User: What is the target?

Reply: It is an SDR family NAD(P)-dependent oxidoreductase from Flavobacterium sp., possibly just one domain of it.

User: Here are the sequences.

Target: MKEVAIIAGASGGIGYEIALLFAQKKIDILIVAKSKRKLEKIKSAIEQQYNITVFCVATDLATSDGFVDINNYVISNKLSVNYLVNNAGFGDYGFFTERTMEKYSEILGLKITSLTELTYYYAKQIIKNGKGRIVNIASNAGIQFFKLQVFVYATK

Starting minibinder: NVEFDFDIDISADLQKIKAILEIIFQIFLKLLIDLSGFKNEKEIAKKMSKFNKKILEKLKKINLKPKEKDFIIKIIKRLMKRFKKIIKQLS

This is the structural model for those sequences.
Amino acid sequence: MKEVAIIAGASGGIGYEIALLFAQKKIDILIVAKSKRKLEKIKSAIEQQYNITVFCVATDLATSDGFVDINNYVISNKLSVNYLVNNAGFGDYGFFTERTMEKYSEILGLKITSLTELTYYYAKQIIKNGKGRIVNIASNAGIQFFKLQVFVYATK
Amino acid sequence: NVEFDFDIDISADLQKIKAILEIIFQIFLKLLIDLSGFKNEKEIAKKMSKFNKKILEKLKKINLKPKEKDFIIKIIKRLMKRFKKIIKQLS
């Protein structure tokens, strides 16, 4: 099976920089974002500069399909997830428009559900496999109080 | 109608609430990683209850308007219900 790092929220900022770090270490990556066009641009840029494979899953994590789309891709392509990077922020969903509290909570809840499924499922696999890491990004560059926080979980 | 007032002042209040929710979610993701090593439902419920208390303690220390606090608490309640369901489904 081909080892990969899943990078949720790879289309911008810190997520892209983390993808470059995995590429420098010759670890294949599975990048996840809504825009297939942005993902293909990132794939081309990284594969042109680094000798790795970049897999793409275009899905909206703020939908009920987010986790399923990723996991079906992983199974279908016989990928082994050894790293998970959670970098999908709340600013990508356009929830600052005409939304009510109930609508905002619903959209946020779907996104959080997808990230929770992704984290719990692959954390169980990484722990069972006895190797790998989970990296959670809490950075919001616009607010100093919430500077980059990285939680790394490693097993023996 | 408290939620309507929240919608009127979008940029400042929403960025503050978003930042707080991102921190709460990151603490929850760490809890999920810890829980993934356990199969005992009672231990999982105990750890989730401890998470709730920790979040409430953090909210007391943050200078929030009553509207902002109520909004965050409502979101946390919905998240906790969803987390329990997800953990049960994926266990």
């Amino acid at each position: 099976m081909k080892e990969v790092a899943i990078i949720a929220g790879a289309s911008g900022g810190i997520g892209y920089e983390i993808a470059l770090l995995f590429a420098q270490k010759k670890i294949d990556i599975l990048i996840v974002a809504k825009s297939k066009r942005k993902l293909e641009k990132i794939k081309s840029a990284i594969e042109q500069q680094y000798n790795i494979t970049v897999f793409c899953v275009a899905t909206d994590l703020a939908t009920s399909d987010g986790f399923v789309d990723i996991n079906n891709y992983v199974i279908s392509n016989k990928l082994s997830v050894n790293y998970l990077v959670n970098n999908a922020g709340f600013g990508d969903y356009g929830f600052f428009t005409e939304r009510t509290m109930e609508k905002y909570s619903e959209i946020l809840g779907l996104k959080i559900t997808s990230l929770t499924e992704l984290t719990y499922y692959y954390a169980k696999q990484i722990i069972k496999n006895g190797k790998g890491r989970i990296v959670n990004i809490a950075s919001n560059a616009g607010i100093q109080f919430f500077k980059l926080q990285v939680f790394v979980y490693a097993t023996k | 109608n408290v939620e309507f007032d929240f919608d009127i002042d979008i940029s400042a209040d929403l960025q503050k609430i978003k930042a707080i929710l991102e921190i709460i979610f990151q603490i929850f993701l760490k809890l999920l990683i810890d829980l993934s090593g356990f199969k005992n439902e009672k231990e999982i419920a105990k750890k989730m209850s401890k998470f709730n208390k920790k979040i409430l303690e953090k909210l007391k220390k943050i200078n929030l308007k009553p509207k902002e606090k109520d909004f965050i608490i409502k979101i946390i309640k919905r998240l906790m219900k969803r987390f329990k369901k997800i953990i049960k489904q994926l266990s």

Where is the site?

Reply: It spans a helical face of the target around Glu98 to Ile127, with neighboring strands and loops. The starting binder has no reliable placement there. All structures and outcomes here are computed predictions of the interface, not measurements.

User: Binder Leu32, in helix 1, has no defined contacts yet. What's the binding verdict on L32V?

Reply: Favorable: stronger predicted binding, making this the running best. Val32 rests against target Thr116, Thr119 and Tyr120, where a shorter side chain may let the helix settle.

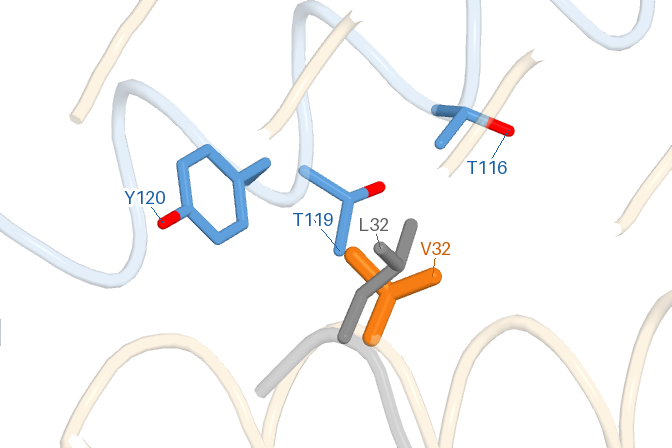
L32V with target Thr116, Thr119 and Tyr120; close-ups show old side chains gray, new ones orange and target residues blue. Each close-up shows one of several predicted models, with close polar atoms joined by dashes; a bond that most other predictions lack is treated as absent in the text.

User: Binder Asp7 has no lasting contact, Phe28 touches target Thr116, and Leu90, in helix 3, meets target Phe67, Glu117 and Tyr120. After D7K/F28Y/L90F, is binding more or less avid?

Reply: More avid, the prediction suggests, so all three stay. Lys7 remains free, Tyr28 adds a hydrogen bond to target Thr116, and binder Phe90 also reaches target Tyr121. The hydroxyl and the wider aromatic contact could each help.

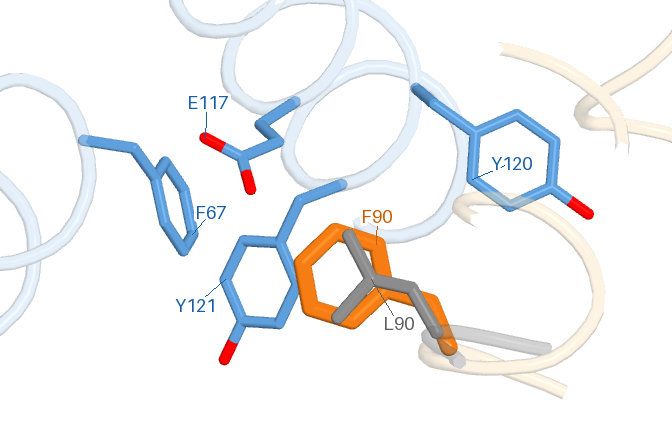
L90F with target Phe67, Glu117, Tyr120 and Tyr121.

User: Binder Ile33 lies against target Thr119, Ile134, Phe151 and Tyr153. Is I33A likely to harm binding?

Reply: No, it is predicted to help, and it is kept. Ala33 only grazes the target, but the binder shifts, bringing Tyr28 onto target Ile112 and Leu29 onto target Leu115. Removing bulk may allow better seating.

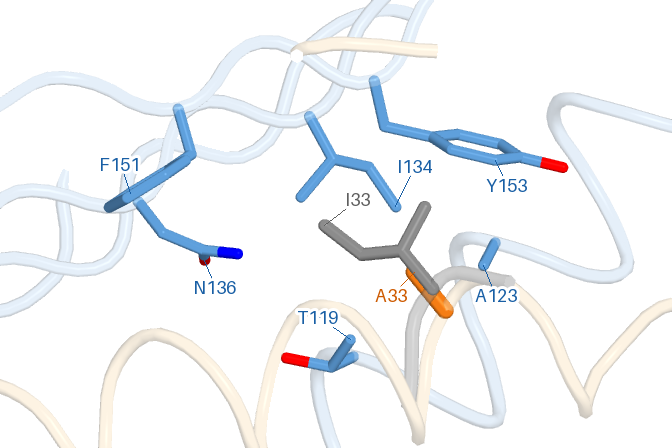
I33A with target Thr119, Ala123, Ile134, Asn136, Phe151 and Tyr153.

User: Binder Lys30 just brushes target Asn136. True or false: the K30N mutant binds less tightly than the running best.

Reply: True, as modelled, so Lys30 stays. Asn30 hydrogen-bonds to target Asn136 and touches Phe151, while binder Phe83 loses target Thr116. The contacts don't clearly explain the decline.

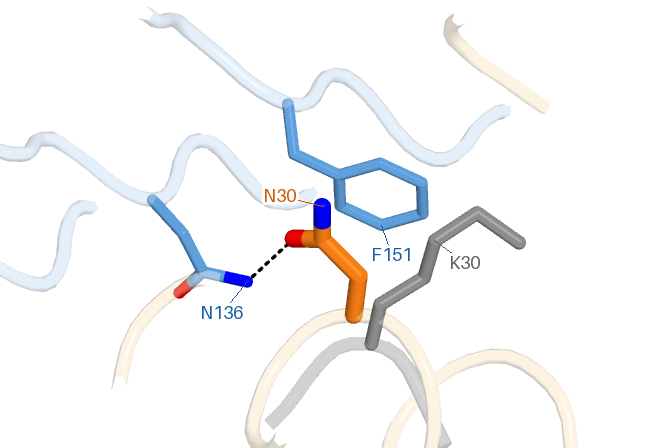
K30N with target Asn136 and Phe151.

User: Binder Lys18 hydrogen-bonds to the target's Gly91 backbone and leans on Phe96. Is the K18F mutant a weaker or stronger partner?

Reply: Much weaker in the prediction, and it is dropped. The binder no longer has a reliable placement. A rigid ring may not fit where flexible lysine does.

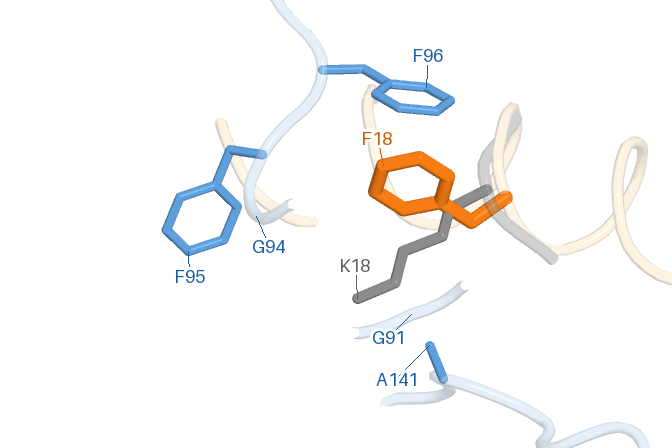
K18F overlaid on the earlier pose, with target Gly91, Gly94, Phe95, Phe96 and Ala141.

User: Binder Gln26 hydrogen-bonds to the target backbone at Asn136 and Gln149 and touches Ala138. What's the verdict on Q26A?

Reply: Indifferent: no real change in predicted binding, so the running best stands. Ala26 touches target Asn136, the binder shifts, and Lys18 loses its bond to target Gly91. These hydrogen bonds seem dispensable.

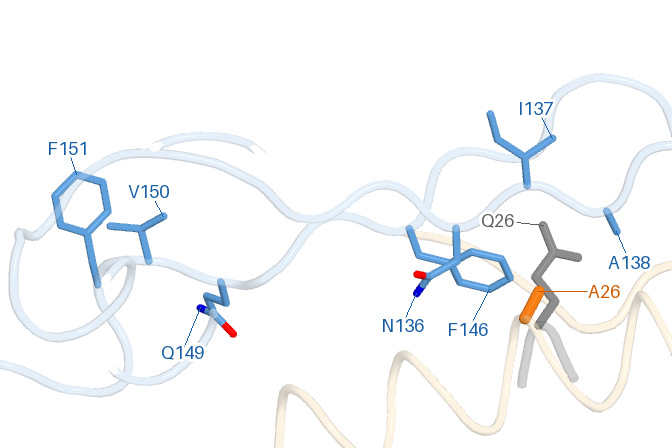
Q26A with target Asn136, Ile137, Ala138, Phe146, Gln149, Val150 and Phe151.

User: Binder Ile23 has no persistent contact, and Gln26 still holds those backbone bonds. After I23Q/Q26A, is binding more or less avid?

Reply: More avid, as computed, and both carry forward. In a shifted pose, Gln23 hydrogen-bonds to the target backbone at Ile143, Phe145 and Phe146, while Ala26 touches target Phe151. Since Q26A alone is neutral, the gain probably comes from Gln23, whose amide suits exposed loop backbone.

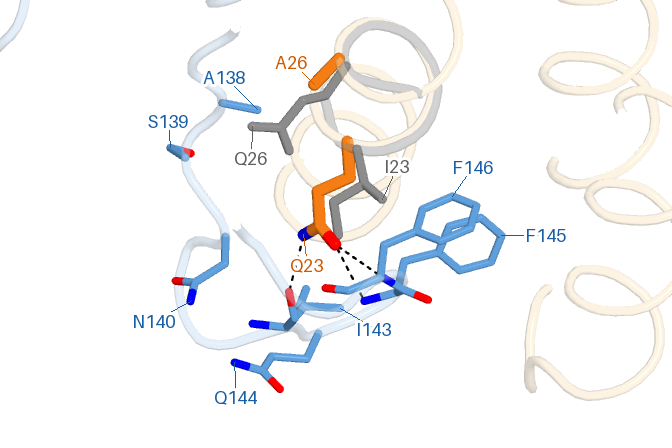
I23Q/Q26A with target Ala138, Ser139, Asn140, Ile143, Gln144, Phe145 and Phe146.

User: Binder Lys18 now lies against target Phe90 and Phe96. Is K18F likely to be harmful here?

Reply: Yes, severely so in the prediction, and it is rejected. Again no reliable placement emerges. With the bond to target Gly91 already gone, the ring's shape or the lost charge is a likelier cause.

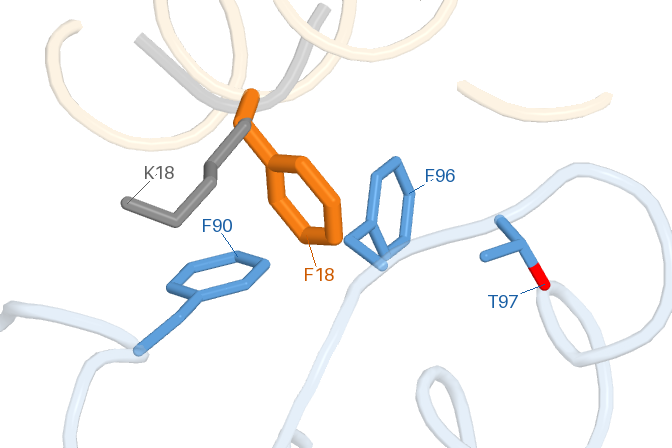
K18F overlaid on the earlier pose, with target Phe90, Phe96 and Thr97.

User: Binder Ile10 touches target Phe95, Tyr28 engages target Ile112 and Thr116, and Ile87 meets target Tyr120. True or false: I10L/Y28R/I87H binds less tightly than the running best.

Reply: True, predicted binding is far weaker, and none is kept. The mutant has no dependable pose. Burying arginine or histidine against this largely nonpolar surface may be costly, though no mutation is tested alone.

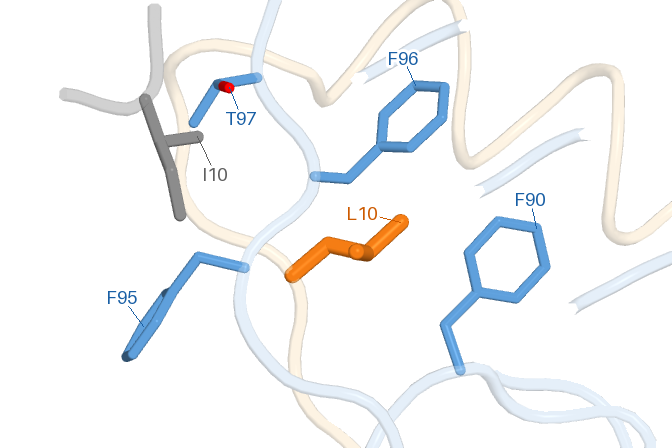
I10L overlaid on the earlier pose, with target Phe90, Phe95, Phe96 and Thr97.

User: Binder Gln23 bonds to the target backbone at Ile143, Phe145 and Phe146. Is the Q23N mutant a weaker or stronger partner?

Reply: Weaker, by prediction, so Gln23 remains. Asn23 bonds to the target's Ser139 backbone instead and touches Phe146, while binder Glu22 loses its own bond to that backbone. The shorter amide may disturb its neighbors' fit.

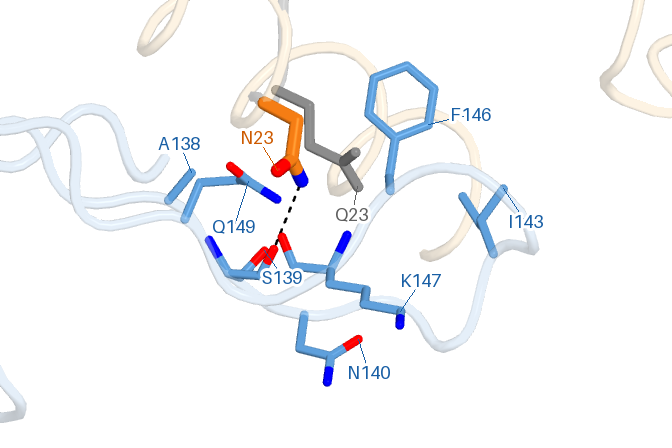
Q23N with target Ala138, Ser139, Asn140, Ile143, Phe146, Lys147 and Gln149.

User: Binder Gln23 keeps its loop bonds, and Ala26 touches target Phe151. What's the verdict on Q23V/A26L?

Reply: Indifferent: predicted binding is about equal, and the running best is unchanged. Val23 rests on target Phe146, and Leu26 on target Asn136, Ile137 and Ala138. Added packing may offset the lost hydrogen bonds.

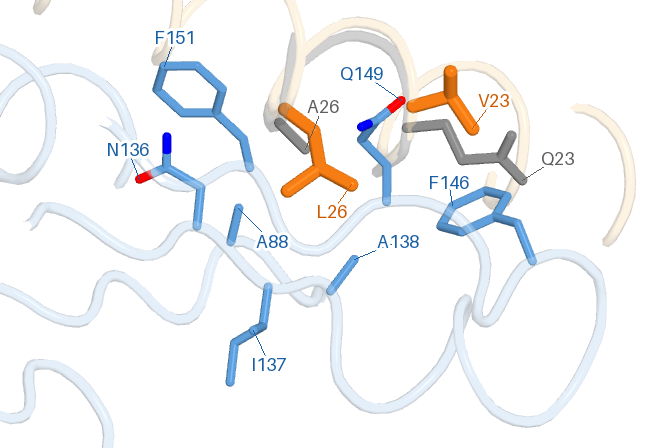
Q23V/A26L with target Ala88, Asn136, Ile137, Ala138, Phe146, Gln149 and Phe151.

User: Binder Ile8 touches target Phe95, Phe25 meets target Phe90 and Ile112, and Asp34 touches target Tyr153. After I8L/F25M/D34V, is binding more or less avid?

Reply: Less avid, as modelled, so these are discarded. Leu8 loses contact and Val34 only skims target Tyr153. Met25 keeps both partners and adds target Leu108. Losing the ring could matter, but the effects can't be separated.

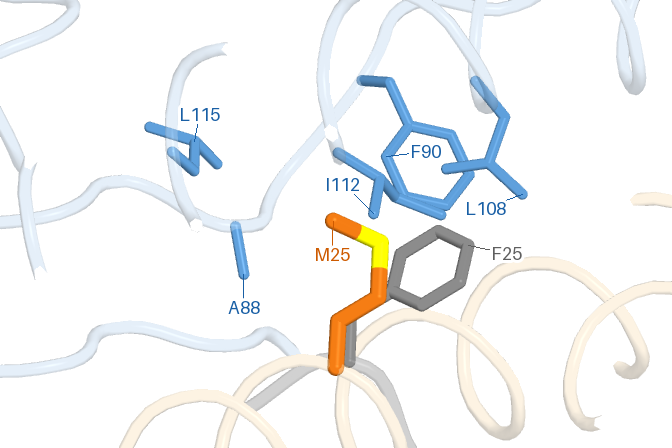
F25M with target Ala88, Phe90, Leu108, Ile112 and Leu115.

User: Binder Tyr28 engages target Ile112 and Thr116, Ile87 meets target Tyr120, and binder Phe90 covers target Phe67, Glu117 and Tyr120. Is Y28F/I87A/F90L likely to be harmful?

Reply: Yes, very harmful to predicted binding, and it is set aside. Phe28 loses the hydrogen bond and target Ile112, Leu90 loses target Phe67, and Ala87 still touches target Tyr120. Thinner coverage of the helical face probably contributes.

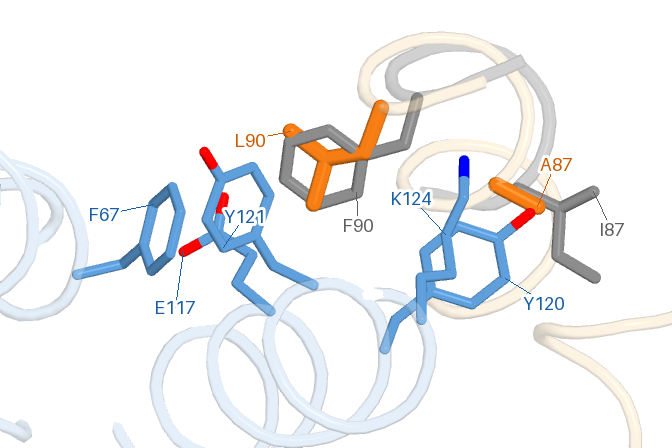
I87A/F90L with target Phe67, Glu117, Tyr120, Tyr121 and Lys124.

User: Binder Gln89 hardly reaches target Glu117. True or false: the Q89K mutant binds less tightly than the running best.

Reply: False; predicted binding is roughly equal, and Gln89 stays. Lys89 forms a salt bridge with target Glu117, but such pairs often gain little when water competes for both charges.

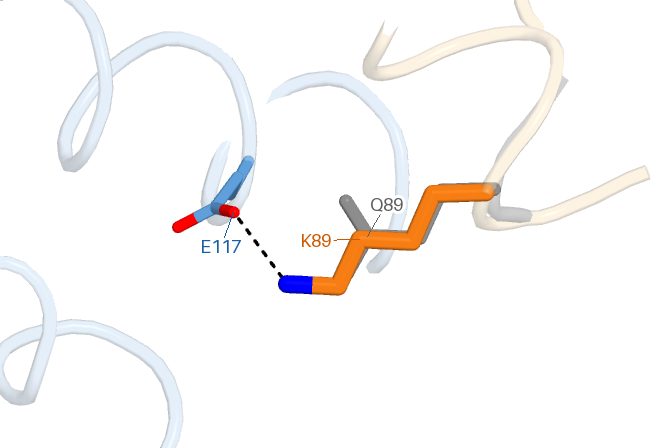
Q89K with target Glu117.

User: Binder Leu29 touches target Asn86, Leu115 and Asn136. In helix 3, Phe71 meets target Phe96, Met101 and Ser105, and Arg78 pairs with target Glu102. Is L29A/F71V/R78Y a weaker or stronger partner?

Reply: Far weaker, the prediction says, so none is adopted. Ala29 scarcely reaches the target, Val71 keeps only target Met101, and Tyr78 trades the salt bridge for contact with target Gly109. Lost packing and lost charge pairing may both contribute.

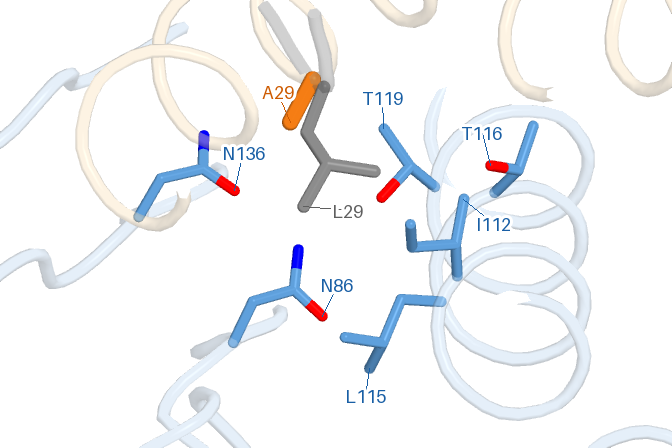
L29A with target Asn86, Ile112, Leu115, Thr116, Thr119 and Asn136.

User: Binder Phe4 has no regular contact, Ile17 touches target Phe96, and Ile27 meets target Phe146 and Phe151. What's the verdict on F4V/I17F/I27F?

Reply: Favorable: stronger predicted binding, giving a new running best. Val4 stays free, Phe17 adds target Met101, and Phe27 keeps both aromatic partners. Binder Arg82 also gains a salt bridge with target Glu106. Larger rings may fill these patches better, though the credit can't be divided.

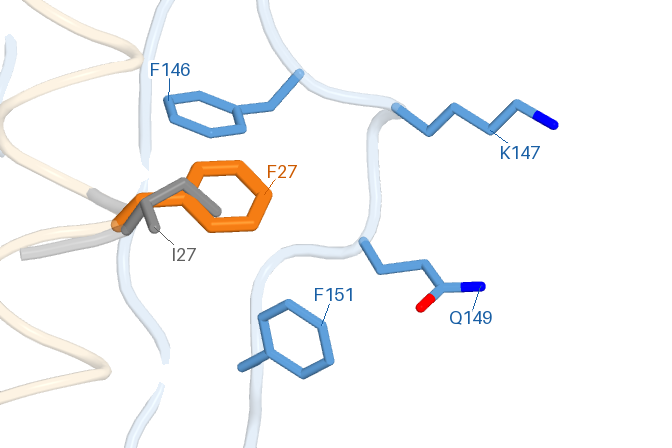
I27F with target Phe146, Lys147, Gln149 and Phe151.

User: Binder Leu14 rests on target Phe96. After L14E, is binding more or less avid?

Reply: Far less avid, as predicted, so Leu14 is retained. Glu14 still touches target Phe96, but binder Glu22 and Gln23 lose hydrogen bonds to target Ser139 and Ile143, respectively. A carboxylate beside that nonpolar ring probably unsettles the helix's fit.

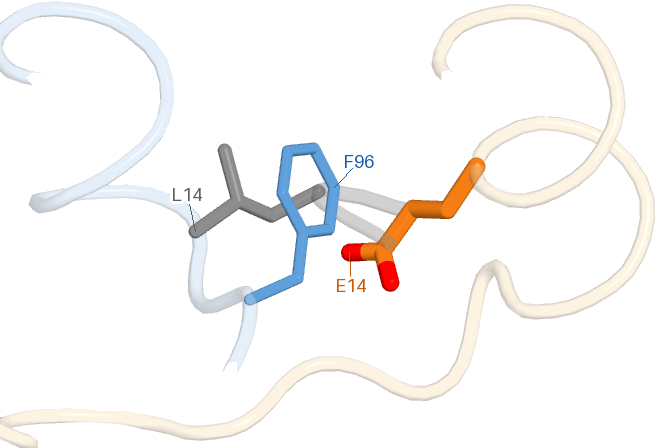
L14E with target Phe96, the earlier binder overlaid on the new pose.

User: Which design is best overall?

Reply: The one carrying F4V/D7K/I17F/I23Q/Q26A/I27F/F28Y/L32V/I33A/L90F. Its predicted binding is far better than the start's, with a confidently modelled interface.

Final binder: NVEVDFKIDISADLQKFKAILEQIFAFYLKLVADLSGFKNEKEIAKKMSKFNKKILEKLKKINLKPKEKDFIIKIIKRLMKRFKKIIKQFS

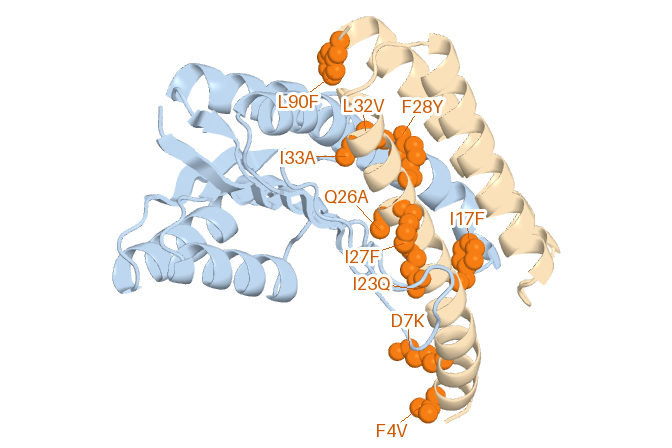
The whole final complex, with the target pale blue, the binder pale orange and side chains that differ from the start as orange spheres.

User: What does this target want from a binder?

Reply: The predictions favor broad nonpolar coverage. Around target Phe90, Phe96 and Met101, that means binder Leu14, Phe17, Phe25 and Phe71, alongside flexible Lys18. The target's helical face from Ile112 to Tyr121 takes binder Tyr28, Leu29, Ile87 and Phe90, with compact Val32 and Ala33. Target Phe146 and Phe151 accommodate binder Phe27. Many of these preferences rest on combined mutations.

Polar contacts in the best model include binder Glu22 and Gln23 at the target's Ser139 to Phe146 loop, and Tyr28's hydroxyl at target Thr116. Binder Val23 paired with Leu26 does about as well as Gln23 with Ala26.

The predictions disfavor Glu14, Phe18, Asn23 and Asn30 in the binder, as well as shrinking several packing residues at once. An added hydrogen bond or salt bridge does not by itself guarantee stronger predicted binding.